The starting design is a nanobody, the single-domain binding fragment of a camelid antibody. Its target is the SiaC family regulatory phosphoprotein domain-containing protein from Cytophagales. The structures and the effects on binding described here are all computed; nothing was measured. Numbering runs sequentially along each chain as shown.

Target sequence: MLRPLHLERKPDTPAVKFDLNGTLSVAGRSLPENAESFYKPLIDWVDRYADTAEPAVTVLTIELEYFNSSSVKQILMILLKLEELHRKEGKEVQVIWSYNQDDELMEMKGREMESLIDLPFSMQAYSL
Starting design: EVQLVESGGGLVQPGGSLRLSCAASGVTGSPLASGWFRQAPGKGREFVATHRTYRGTSRTNYADSVKGRFTISRDNAGNSVYLQMNSLRAEDTAVYYCLFFTARIGGGFSIDLYWGQGTQVTVSS

The predicted pose of the binder on its target:
Amino acid sequence: MLRPLHLERKPDTPAVKFDLNGTLSVAGRSLPENAESFYKPLIDWVDRYADTAEPAVTVLTIELEYFNSSSVKQILMILLKLEELHRKEGKEVQVIWSYNQDDELMEMKGREMESLIDLPFSMQAYSL
Amino acid sequence: EVQLVESGGGLVQPGGSLRLSCAASGVTGSPLASGWFRQAPGKGREFVATHRTYRGTSRTNYADSVKGRFTISRDNAGNSVYLQMNSLRAEDTAVYYCLFFTARIGGGFSIDLYWGQGTQVTVSS
């Protein structure tokens, strides 16, 4: 039986809140020493969730102040799993890419992911 | 040993055309997406065009600034991607980078992202 996945934010790894109601979030900084090891439980959880999801709508919020190059591949794998859910009849996935309005690099990174992933992105700038 | 070989850049007058090519070798896996990004001096890298394939169908996306003037295409095997650039303008001057996004199934699902070294496009009278 799939259960919610909650990880606390640490200085070098983001907070994770994956709930069975379709509210998913990754927030903070992603500088894991081993990105594959950190993200494997997230990817495994999303794979199981996409297979058995009850909610019609799933929203993934990504609000990263920074992420290193090794995290890119892992984030893309999560998004690819959610693409498969989005293609199922009666299911929809939306991505919120939340970034500091003054962080042009983070906005660019969101646009790059949007161009590679067949999911609707909402680009959400915030102010501090 | 993955290699992305870009060609077709150069100097061209406004209103001219260029065709960029990017050939990937050593890639193991199915291409999910390929495309082109560009970086003008003093600017961040920006999206230009992508080609995404899913279950035998394809979808292309273009930046608003190039739509109607640029056309992305792929060869049948998916190992080369092309960018036909027509009606070129001075603001199209940039280093153009190709990108390949691939997936492998076998020993667990995995993906890889490859960037080319870039080819200079200069639009000047």

The binder was modelled against a mostly helical face of the target. In the third binding loop (CDR3), binder Phe101, Phe109 and Ile111 packed on a greasy patch that included target Leu76, Met77 and Leu80, while binder Leu99 reached target Leu116. Charged pairs surrounded this core: binder Asp112 with target Lys73, binder Arg52 with target Glu83, binder Arg59 with target Asp118, and binder Arg45 with target Glu112. In the second loop (CDR2), binder Thr50 hydrogen-bonded to the backbone of target Ser115, and binder Tyr54 covered target Arg87. Each trial below altered the best design so far, and its substitutions were kept only if the prediction improved.

## Trial 1: R55W + I111M + D112S

Arg55, in CDR2, only grazed target Glu84. In CDR3, Ile111 packed on target Lys73, Leu76, Met77 and Leu80, and Asp112 formed a salt bridge with target Lys73. Binding was evaluated for R55W + I111M + D112S, which was predicted to hurt binding badly. The model gave no reliable placement for the variant, so its new contacts cannot be read. One likely factor is that serine has no charge to offer target Lys73. The starting design remained the best so far.

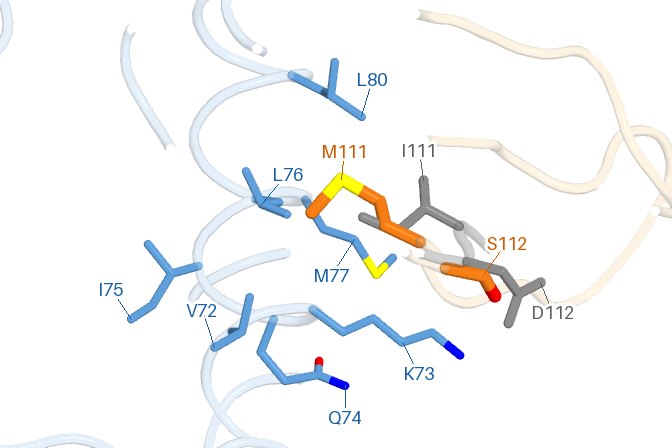
Close-up of I111M + D112S laid onto the earlier design's pose, near target Lys73, Leu76, Met77 and Leu80, with the old side chains gray, the new ones orange and the target's residues blue. These views use one predicted model apiece and draw its polar contacts as dashes; a bond that most other predictions lack is treated as absent in the text.

## Trial 2: R52V + T57E

Both substitutions fell in CDR2. Arg52 formed a salt bridge with target Glu83 but also sat close to the like charge of target Arg87. Thr57 had no steady target contact. The predicted effect of R52V + T57E on target engagement was a large reduction relative to the best design so far. Again the modelled pose was too uncertain to interpret. Valine is uncharged and nonpolar, so it could not have replaced arginine's polar contacts, which may have contributed. Neither substitution was kept.

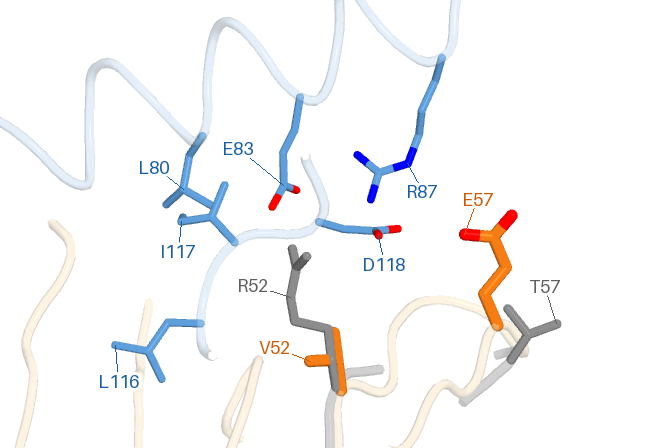
Close-up of R52V + T57E laid onto the earlier design's pose, near target Glu83, Arg87 and Asp118.

## Trial 3: Y54S + L99I + F101Y

Tyr54, in CDR2, hydrogen-bonded to target Glu84 and packed on target Arg87. In CDR3, Leu99 packed on target Leu116, and Phe101 packed on target Leu76, Leu80 and Leu116. With Y54S + L99I + F101Y in place, predicted binding to the target was far weaker than for the best design so far. No trustworthy pose emerged. Serine is much smaller than tyrosine and would probably cover less of target Arg87, but the three changes cannot be separated. All were dropped.

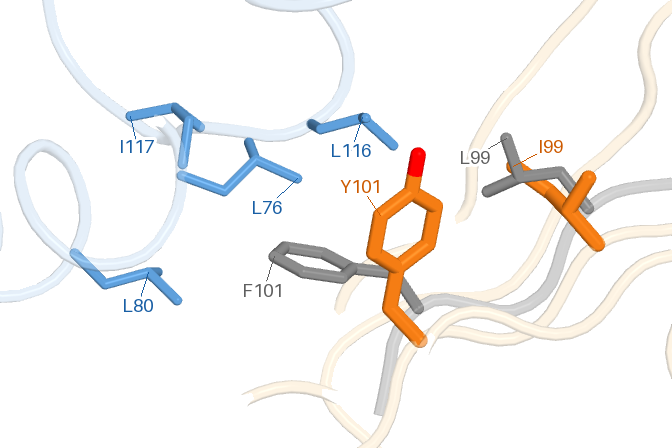
Close-up of L99I + F101Y near target Leu76, Leu80, Leu116 and Ile117.

## Trial 4: R59K + I111F

Arg59, in CDR2, formed a salt bridge with target Asp118. Ile111 still packed on target Lys73, Leu76, Met77 and Leu80. With R59K + I111F, the predicted hold of the binder on the target loosened greatly. The new contacts could not be assigned with confidence. Lysine keeps the positive charge at position 59, so lost charge does not explain the result; the bulkier phenylalanine may have fitted poorly at position 111. The starting design still stood.

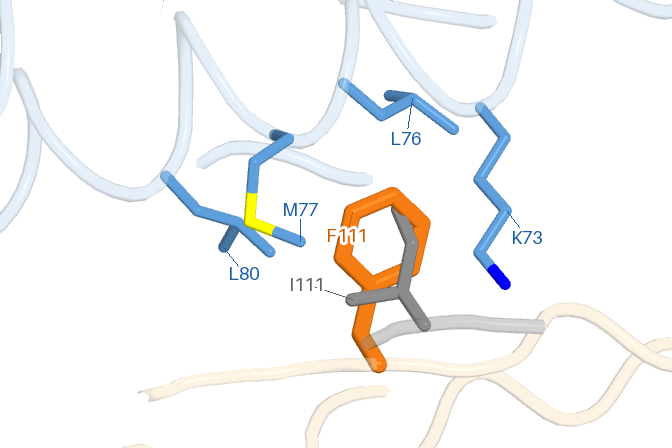
Close-up of I111F near target Lys73, Leu76, Met77 and Leu80.

## Trial 5: L32R + R59N + S110A

Leu32, in the first binding loop (CDR1), packed on target Leu80. Arg59 formed its salt bridge with target Asp118, and Ser110, in CDR3, had no steady target contact. Binding was evaluated for L32R + R59N + S110A, which was predicted to help binding greatly. The new Arg32 formed a salt bridge with target Glu83, and Asn59 hydrogen-bonded to target Asp118. Ala110 made no steady contact. Binder Arg52 gave up target Glu83 and its closeness to target Arg87, instead packing on target Leu116 and hydrogen-bonding to the backbone of target Glu114. Binder Ala33 also packed on target Leu116. Opposite charges at Arg32 and target Glu83 probably helped, though no single substitution can claim the gain. All three were carried forward.

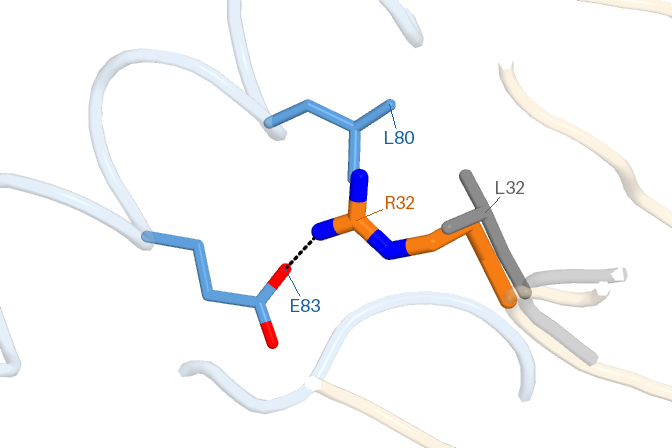
Close-up of L32R near target Leu80 and Glu83.

## Trial 6: T57R + N59S + F109V

Thr57 grazed target Arg87, Asn59 hydrogen-bonded to target Asp118, and Phe109 packed on target Met77, Leu80 and Lys81. The predicted effect of T57R + N59S + F109V on target engagement was a reduction relative to the best design so far. Arg57 still only grazed target Arg87, Ser59 lost steady contact, and Val109 kept only target Met77. Binder Arg52 gained a salt bridge with target Asp118, which evidently did not compensate in the model. Valine's smaller size probably explains the reduced packing. None of the three was kept.

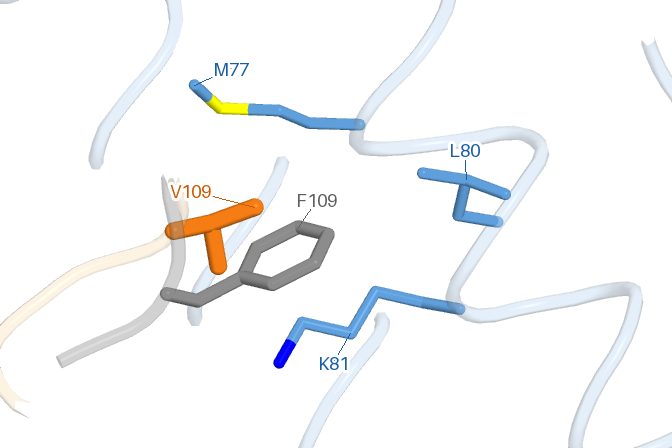
Close-up of F109V near target Met77, Leu80 and Lys81.

## Trial 7: T50D + D112W

Thr50 hydrogen-bonded to the backbone of target Ser115 and packed on that residue. Asp112 formed a salt bridge with target Lys73. With T50D + D112W in place, predicted binding to the target was far weaker than for the best design so far. The model could not settle on a dependable pose. Tryptophan removes the negative charge that faced target Lys73, a plausible part of the loss, but T50D may have mattered too. Both were discarded.

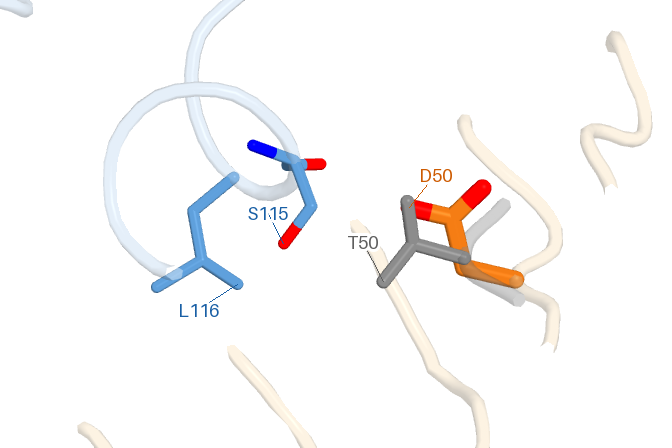
Close-up of T50D near target Ser115 and Leu116.

## Trial 8: T57S + F101M

Thr57 grazed target Arg87, while Phe101 packed on target Leu76, Leu80, Leu116 and Ile117. With T57S + F101M, the predicted hold of the binder on the target tightened. Ser57 still grazed target Arg87. Met101 packed on target Leu80 and Leu116 but no longer on Leu76 or Ile117. The contacts therefore do not explain the gain, and the trial does not show which substitution produced it. Both were carried forward.

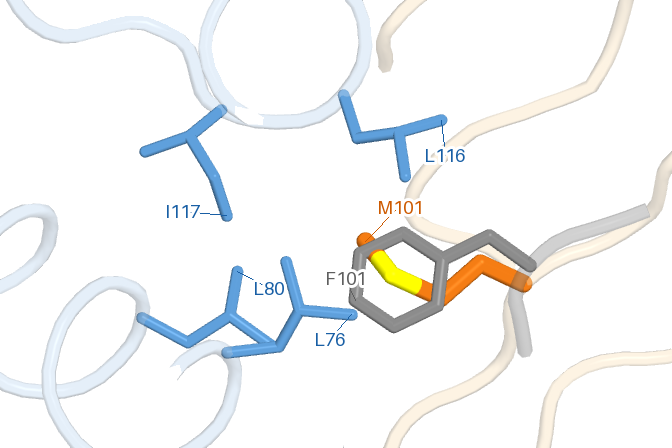
Close-up of F101M near target Leu76, Leu80, Leu116 and Ile117.

## Trial 9: R52S + D112G

Arg52 now hydrogen-bonded to the backbone of target Glu114 and Ile117 and packed on target Leu116 and Asp118. Asp112 now only grazed target Lys73. Binding was evaluated for R52S + D112G, which was predicted to hurt binding badly. Ser52 kept just a hydrogen bond to target Asp118, and Gly112 still grazed target Lys73. Binder Ile111 lost its packing on target Lys73, and binder Arg32 moved close to the like charge of target Arg87. Serine was probably too small to replace arginine's broad set of contacts. The best design so far was unchanged.

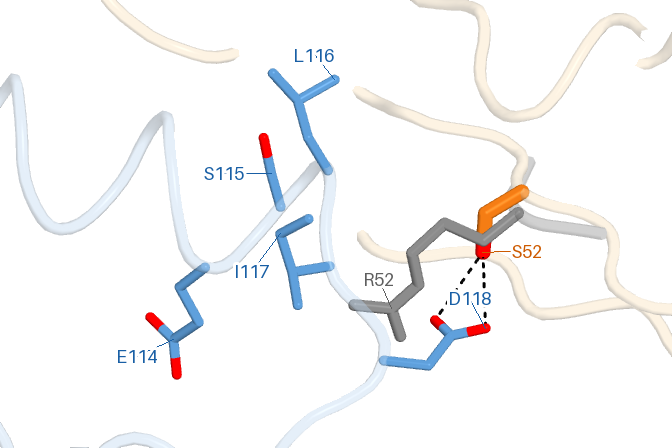
Close-up of R52S near target Glu114, Leu116, Ile117 and Asp118.

## Trial 10: A33I + Y54Q

Ala33, in CDR1, packed on target Leu116, and Tyr54 packed on target Arg87. The predicted effect of A33I + Y54Q on target engagement was a large reduction relative to the best design so far. Ile33 still packed on target Leu116, and Gln54 both packed on and hydrogen-bonded to target Arg87. Elsewhere, however, binder Arg52 lost its packing on target Leu116 and its bond to the backbone of target Ile117, and binder Asn59 lost target Asp118. Isoleucine's extra bulk may have disturbed these neighbors. Both substitutions were rejected.

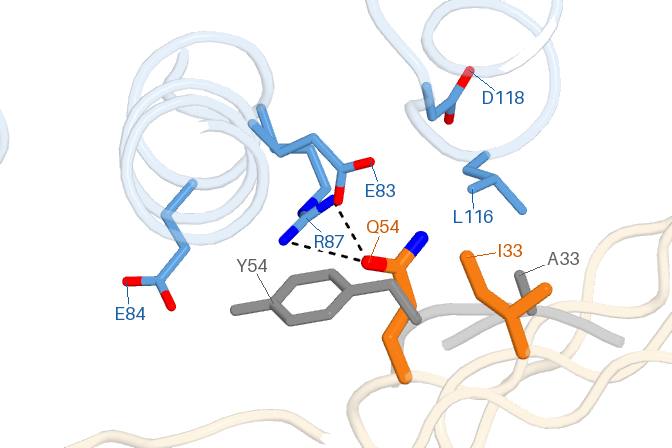
Close-up of A33I + Y54Q near target Glu84, Arg87, Leu116 and Asp118.

## Trial 11: T50N + N59K + F109W

Thr50 hydrogen-bonded to the backbone of target Ser115 and packed on it. Asn59 hydrogen-bonded to target Asp118, and Phe109 packed on target Met77, Leu80 and Lys81. With T50N + N59K + F109W in place, predicted binding to the target was far weaker than for the best design so far. Yet Asn50 kept both contacts, Lys59 formed a salt bridge with target Asp118, and Trp109 packed on target Met77, Leu80 and Glu84. Binder Ile111 did lose target Lys73, but the contacts give no clear reason for so large a drop. Nothing was carried forward.

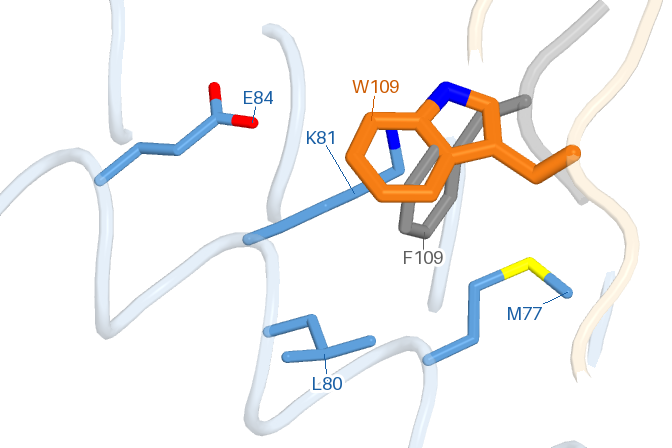
Close-up of F109W near target Met77, Leu80, Lys81 and Glu84.

## Trial 12: A33F + Y54F

Ala33 packed on target Leu116, and Tyr54 packed on target Arg87. With A33F + Y54F, the predicted hold of the binder on the target loosened greatly. Its pose was too doubtful for contacts to be compared. Phenylalanine is far bulkier than alanine, so crowding at position 33 is one possible reason; the loss of tyrosine's hydroxyl at position 54 is another. Both positions reverted.

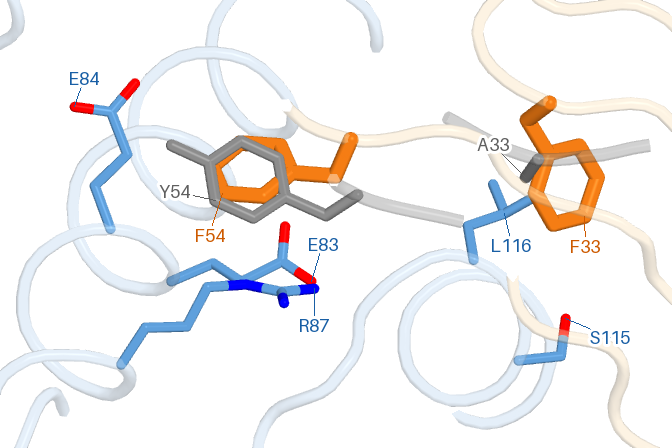
Close-up of A33F + Y54F near target Glu84, Arg87 and Leu116.

## Trial 13: R32G + M101W + D112G

Arg32 formed a salt bridge with target Glu83, Met101 packed on target Leu80 and Leu116, and Asp112 grazed target Lys73. Binding was evaluated for R32G + M101W + D112G, which was predicted to hurt binding badly. No reliable arrangement of the complex was found. Glycine has no side chain to pair with target Glu83, which probably contributed, though the other two changes cannot be ruled out. All three were set aside.

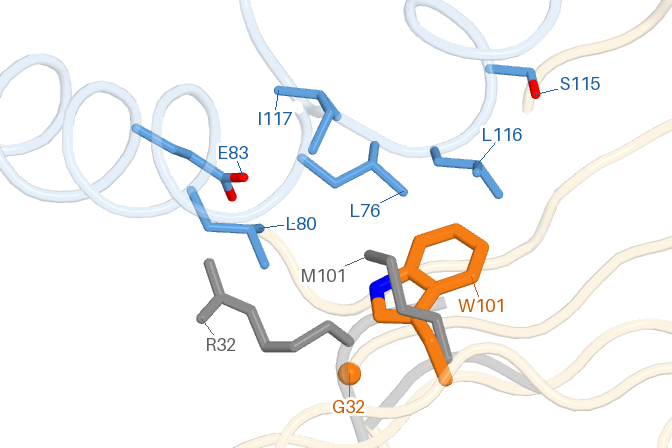
Close-up of R32G + M101W laid onto the earlier design's pose, near target Leu80, Glu83 and Leu116.

## Trial 14: G108R + A110D

Both substitutions fell in CDR3. Gly108 had no steady target contact, and Ala110 only grazed target Met77. The predicted effect of G108R + A110D on target engagement was an improvement relative to the best design so far. Asp110 formed a salt bridge with target Lys73, while Arg108 still had no steady contact. The new pairing of opposite charges is the likeliest reason, although Arg108 was not tested separately. Both were carried forward.

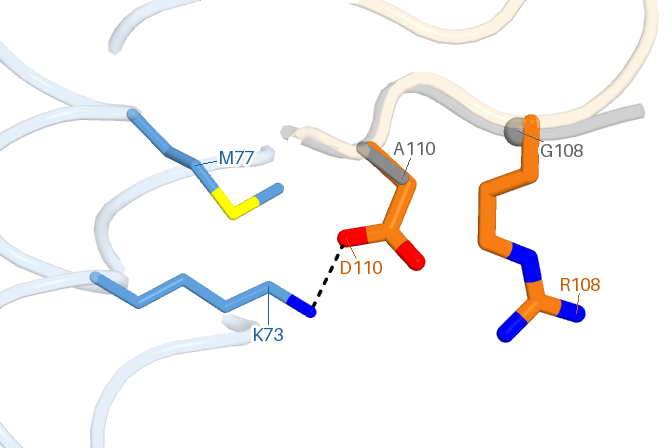
Close-up of G108R + A110D near target Lys73 and Met77.

## Trial 15: S57E + N59R

Ser57 grazed target Arg87, and Asn59 hydrogen-bonded to target Asp118. With S57E + N59R in place, predicted binding to the target was weaker than for the best design so far. Glu57 formed a salt bridge with target Arg87, and Arg59 formed one with target Asp118. Meanwhile, binder Ala33 lost target Leu116 and binder Tyr54 lost its packing on target Glu84. The added charge pairs apparently did not make up for that lost packing. The substitutions were not kept.

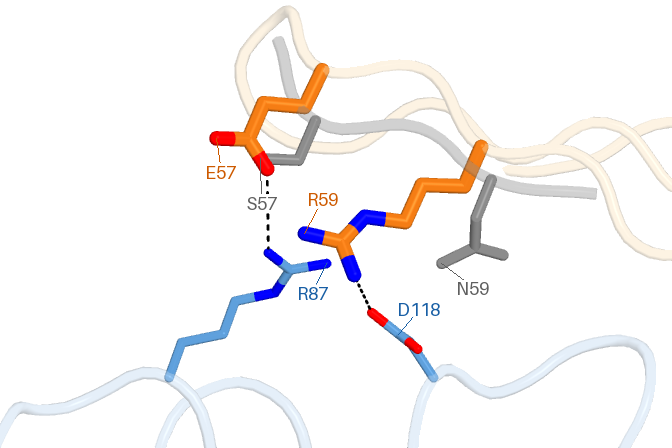
Close-up of S57E + N59R near target Arg87 and Asp118.

## Trial 16: Y54R + R55Y

Tyr54 packed on target Glu84 and Arg87, while Arg55 had no steady target contact. With Y54R + R55Y, the predicted hold of the binder on the target loosened. Tyr55 took over the packing on target Glu84 and Arg87, and Arg54 formed a salt bridge with target Glu83. Binder Arg32 lost its own salt bridge with that same glutamate, so the new arginine probably replaced a charge pair rather than adding one. Binder Ala33 also lost target Leu116, and the backbone of binder Ile111 lost its hydrogen bond to target Lys73. Both substitutions were dropped.

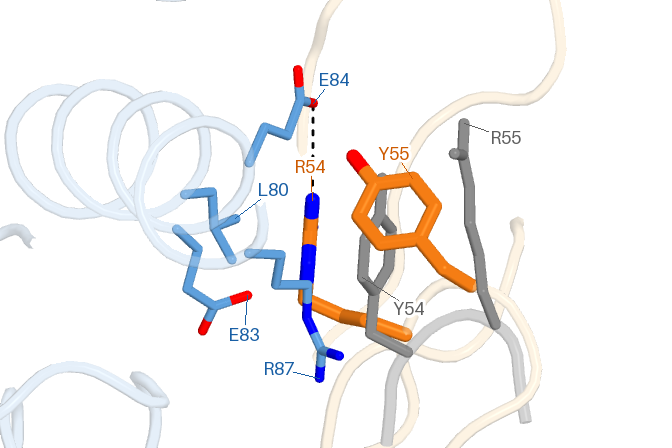
Close-up of Y54R + R55Y near target Leu80, Glu83, Glu84 and Arg87.

## Trial 17: Y54R + N59R

Tyr54 packed on target Glu84 and Arg87, and Asn59 hydrogen-bonded to target Asp118. Binding was evaluated for Y54R + N59R, which was predicted to hurt binding badly. Arg54 and Arg59 both formed salt bridges with target Asp118, but Arg54 also lay close to target Arg87, and binder Ala33 lost target Leu116. Repulsion between like charges at Arg54 and target Arg87 is a likely contributor. The best design so far stayed in place.

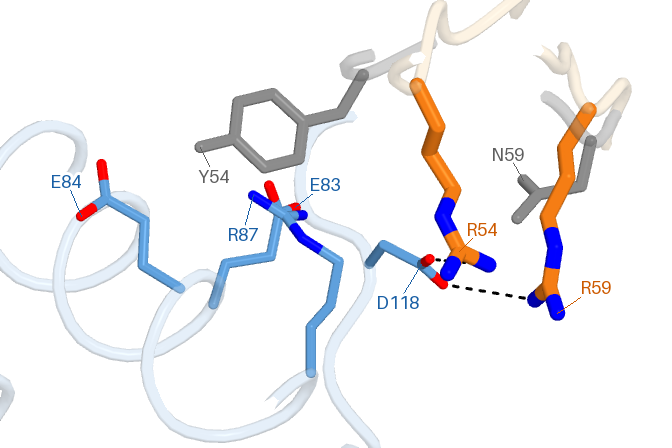
Close-up of Y54R + N59R near target Glu84, Arg87 and Asp118.

## Trial 18: S57E + N59R + R104S

Ser57 grazed target Arg87, Asn59 hydrogen-bonded to target Asp118, and Arg104, in CDR3, had no steady target contact. The predicted effect of S57E + N59R + R104S on target engagement was a large reduction relative to the best design so far. Glu57 paired with target Arg87 and Arg59 with target Asp118, but Arg59 also sat near the like charge of target Arg87. Binder Ala33 lost target Leu116, binder Tyr54 lost target Glu84, and binder Arg52 lost its bond to the backbone of target Glu114. S57E + N59R without R104S had brought a smaller predicted loss, so R104S appeared to worsen this combination. Ser104 touched nothing steadily, so direct contacts do not explain why.

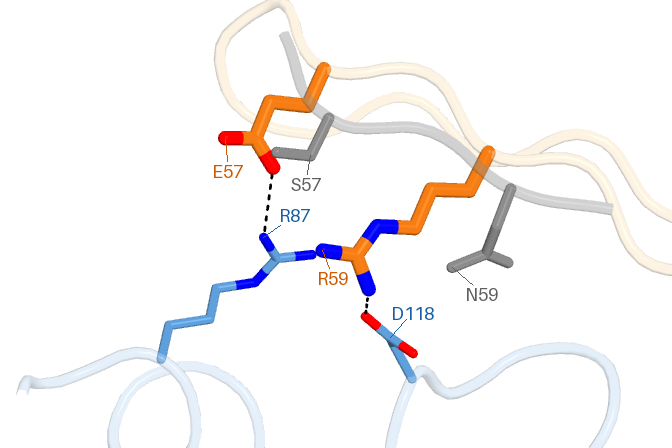
Close-up of S57E + N59R near target Arg87 and Asp118.

## The overall best design

The overall best was the design reached in Trial 14, which combined L32R, T57S, R59N, F101M, G108R and S110D. It was predicted to bind far better than the starting design, though whether it really binds is unknown.

Final design: EVQLVESGGGLVQPGGSLRLSCAASGVTGSPRASGWFRQAPGKGREFVATHRTYRGSSNTNYADSVKGRFTISRDNAGNSVYLQMNSLRAEDTAVYYCLFMTARIGGRFDIDLYWGQGTQVTVSS

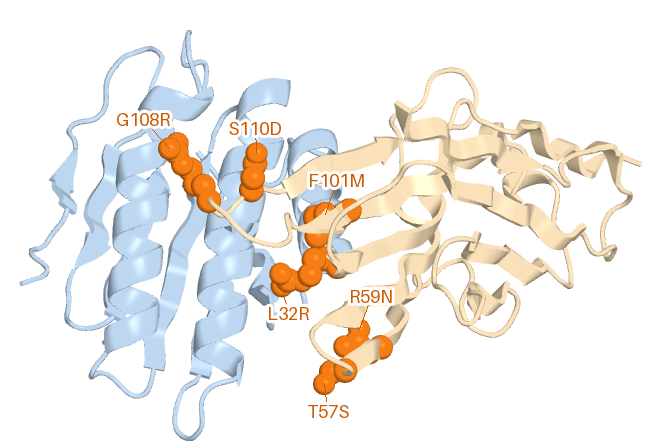
The whole final complex, with the target pale blue, the binder pale orange and the side chains that differ from the starting design shown as orange spheres.

## What this target wants from a binder

The predictions favor a greasy CDR3 core against target Leu76, Met77, Leu80 and Leu116. Isoleucine at binder position 111, phenylalanine at 109 and leucine at 99 were never improved upon, though their replacements were always tested in company. Methionine at 101 was part of a favorable pair, while tyrosine and tryptophan there appeared only in losing combinations.

Around that core, the predictions favor charges placed opposite their partners: arginine at position 32 for target Glu83, and aspartate at 110 for target Lys73. Asp112 is also best left alone, since every combination that replaced it fared far worse, even after its own contact with target Lys73 had weakened.

In CDR2, the predictions favor arginine at position 52, whose contacts spread across the target's Glu114 to Asp118 stretch, along with threonine at 50 and tyrosine at 54. Asparagine at 59 suited target Asp118. Lysine or arginine there could form a salt bridge with it, yet no trial that introduced either one improved the prediction. Small alanine at 33 seems preferable to isoleucine or phenylalanine, although both were tested only alongside changes at 54.

Framework residues Phe37, Arg45 and Phe47 kept their contacts with target Glu112 and Ser115 in the final model, but were never varied, so their importance is untested.

The main things to avoid are positive charge crowding target Arg87, a new salt bridge bought at the cost of existing packing, and a second arginine competing for an acid already paired. A residue without direct contacts is not automatically free to change either, as Arg104 suggested.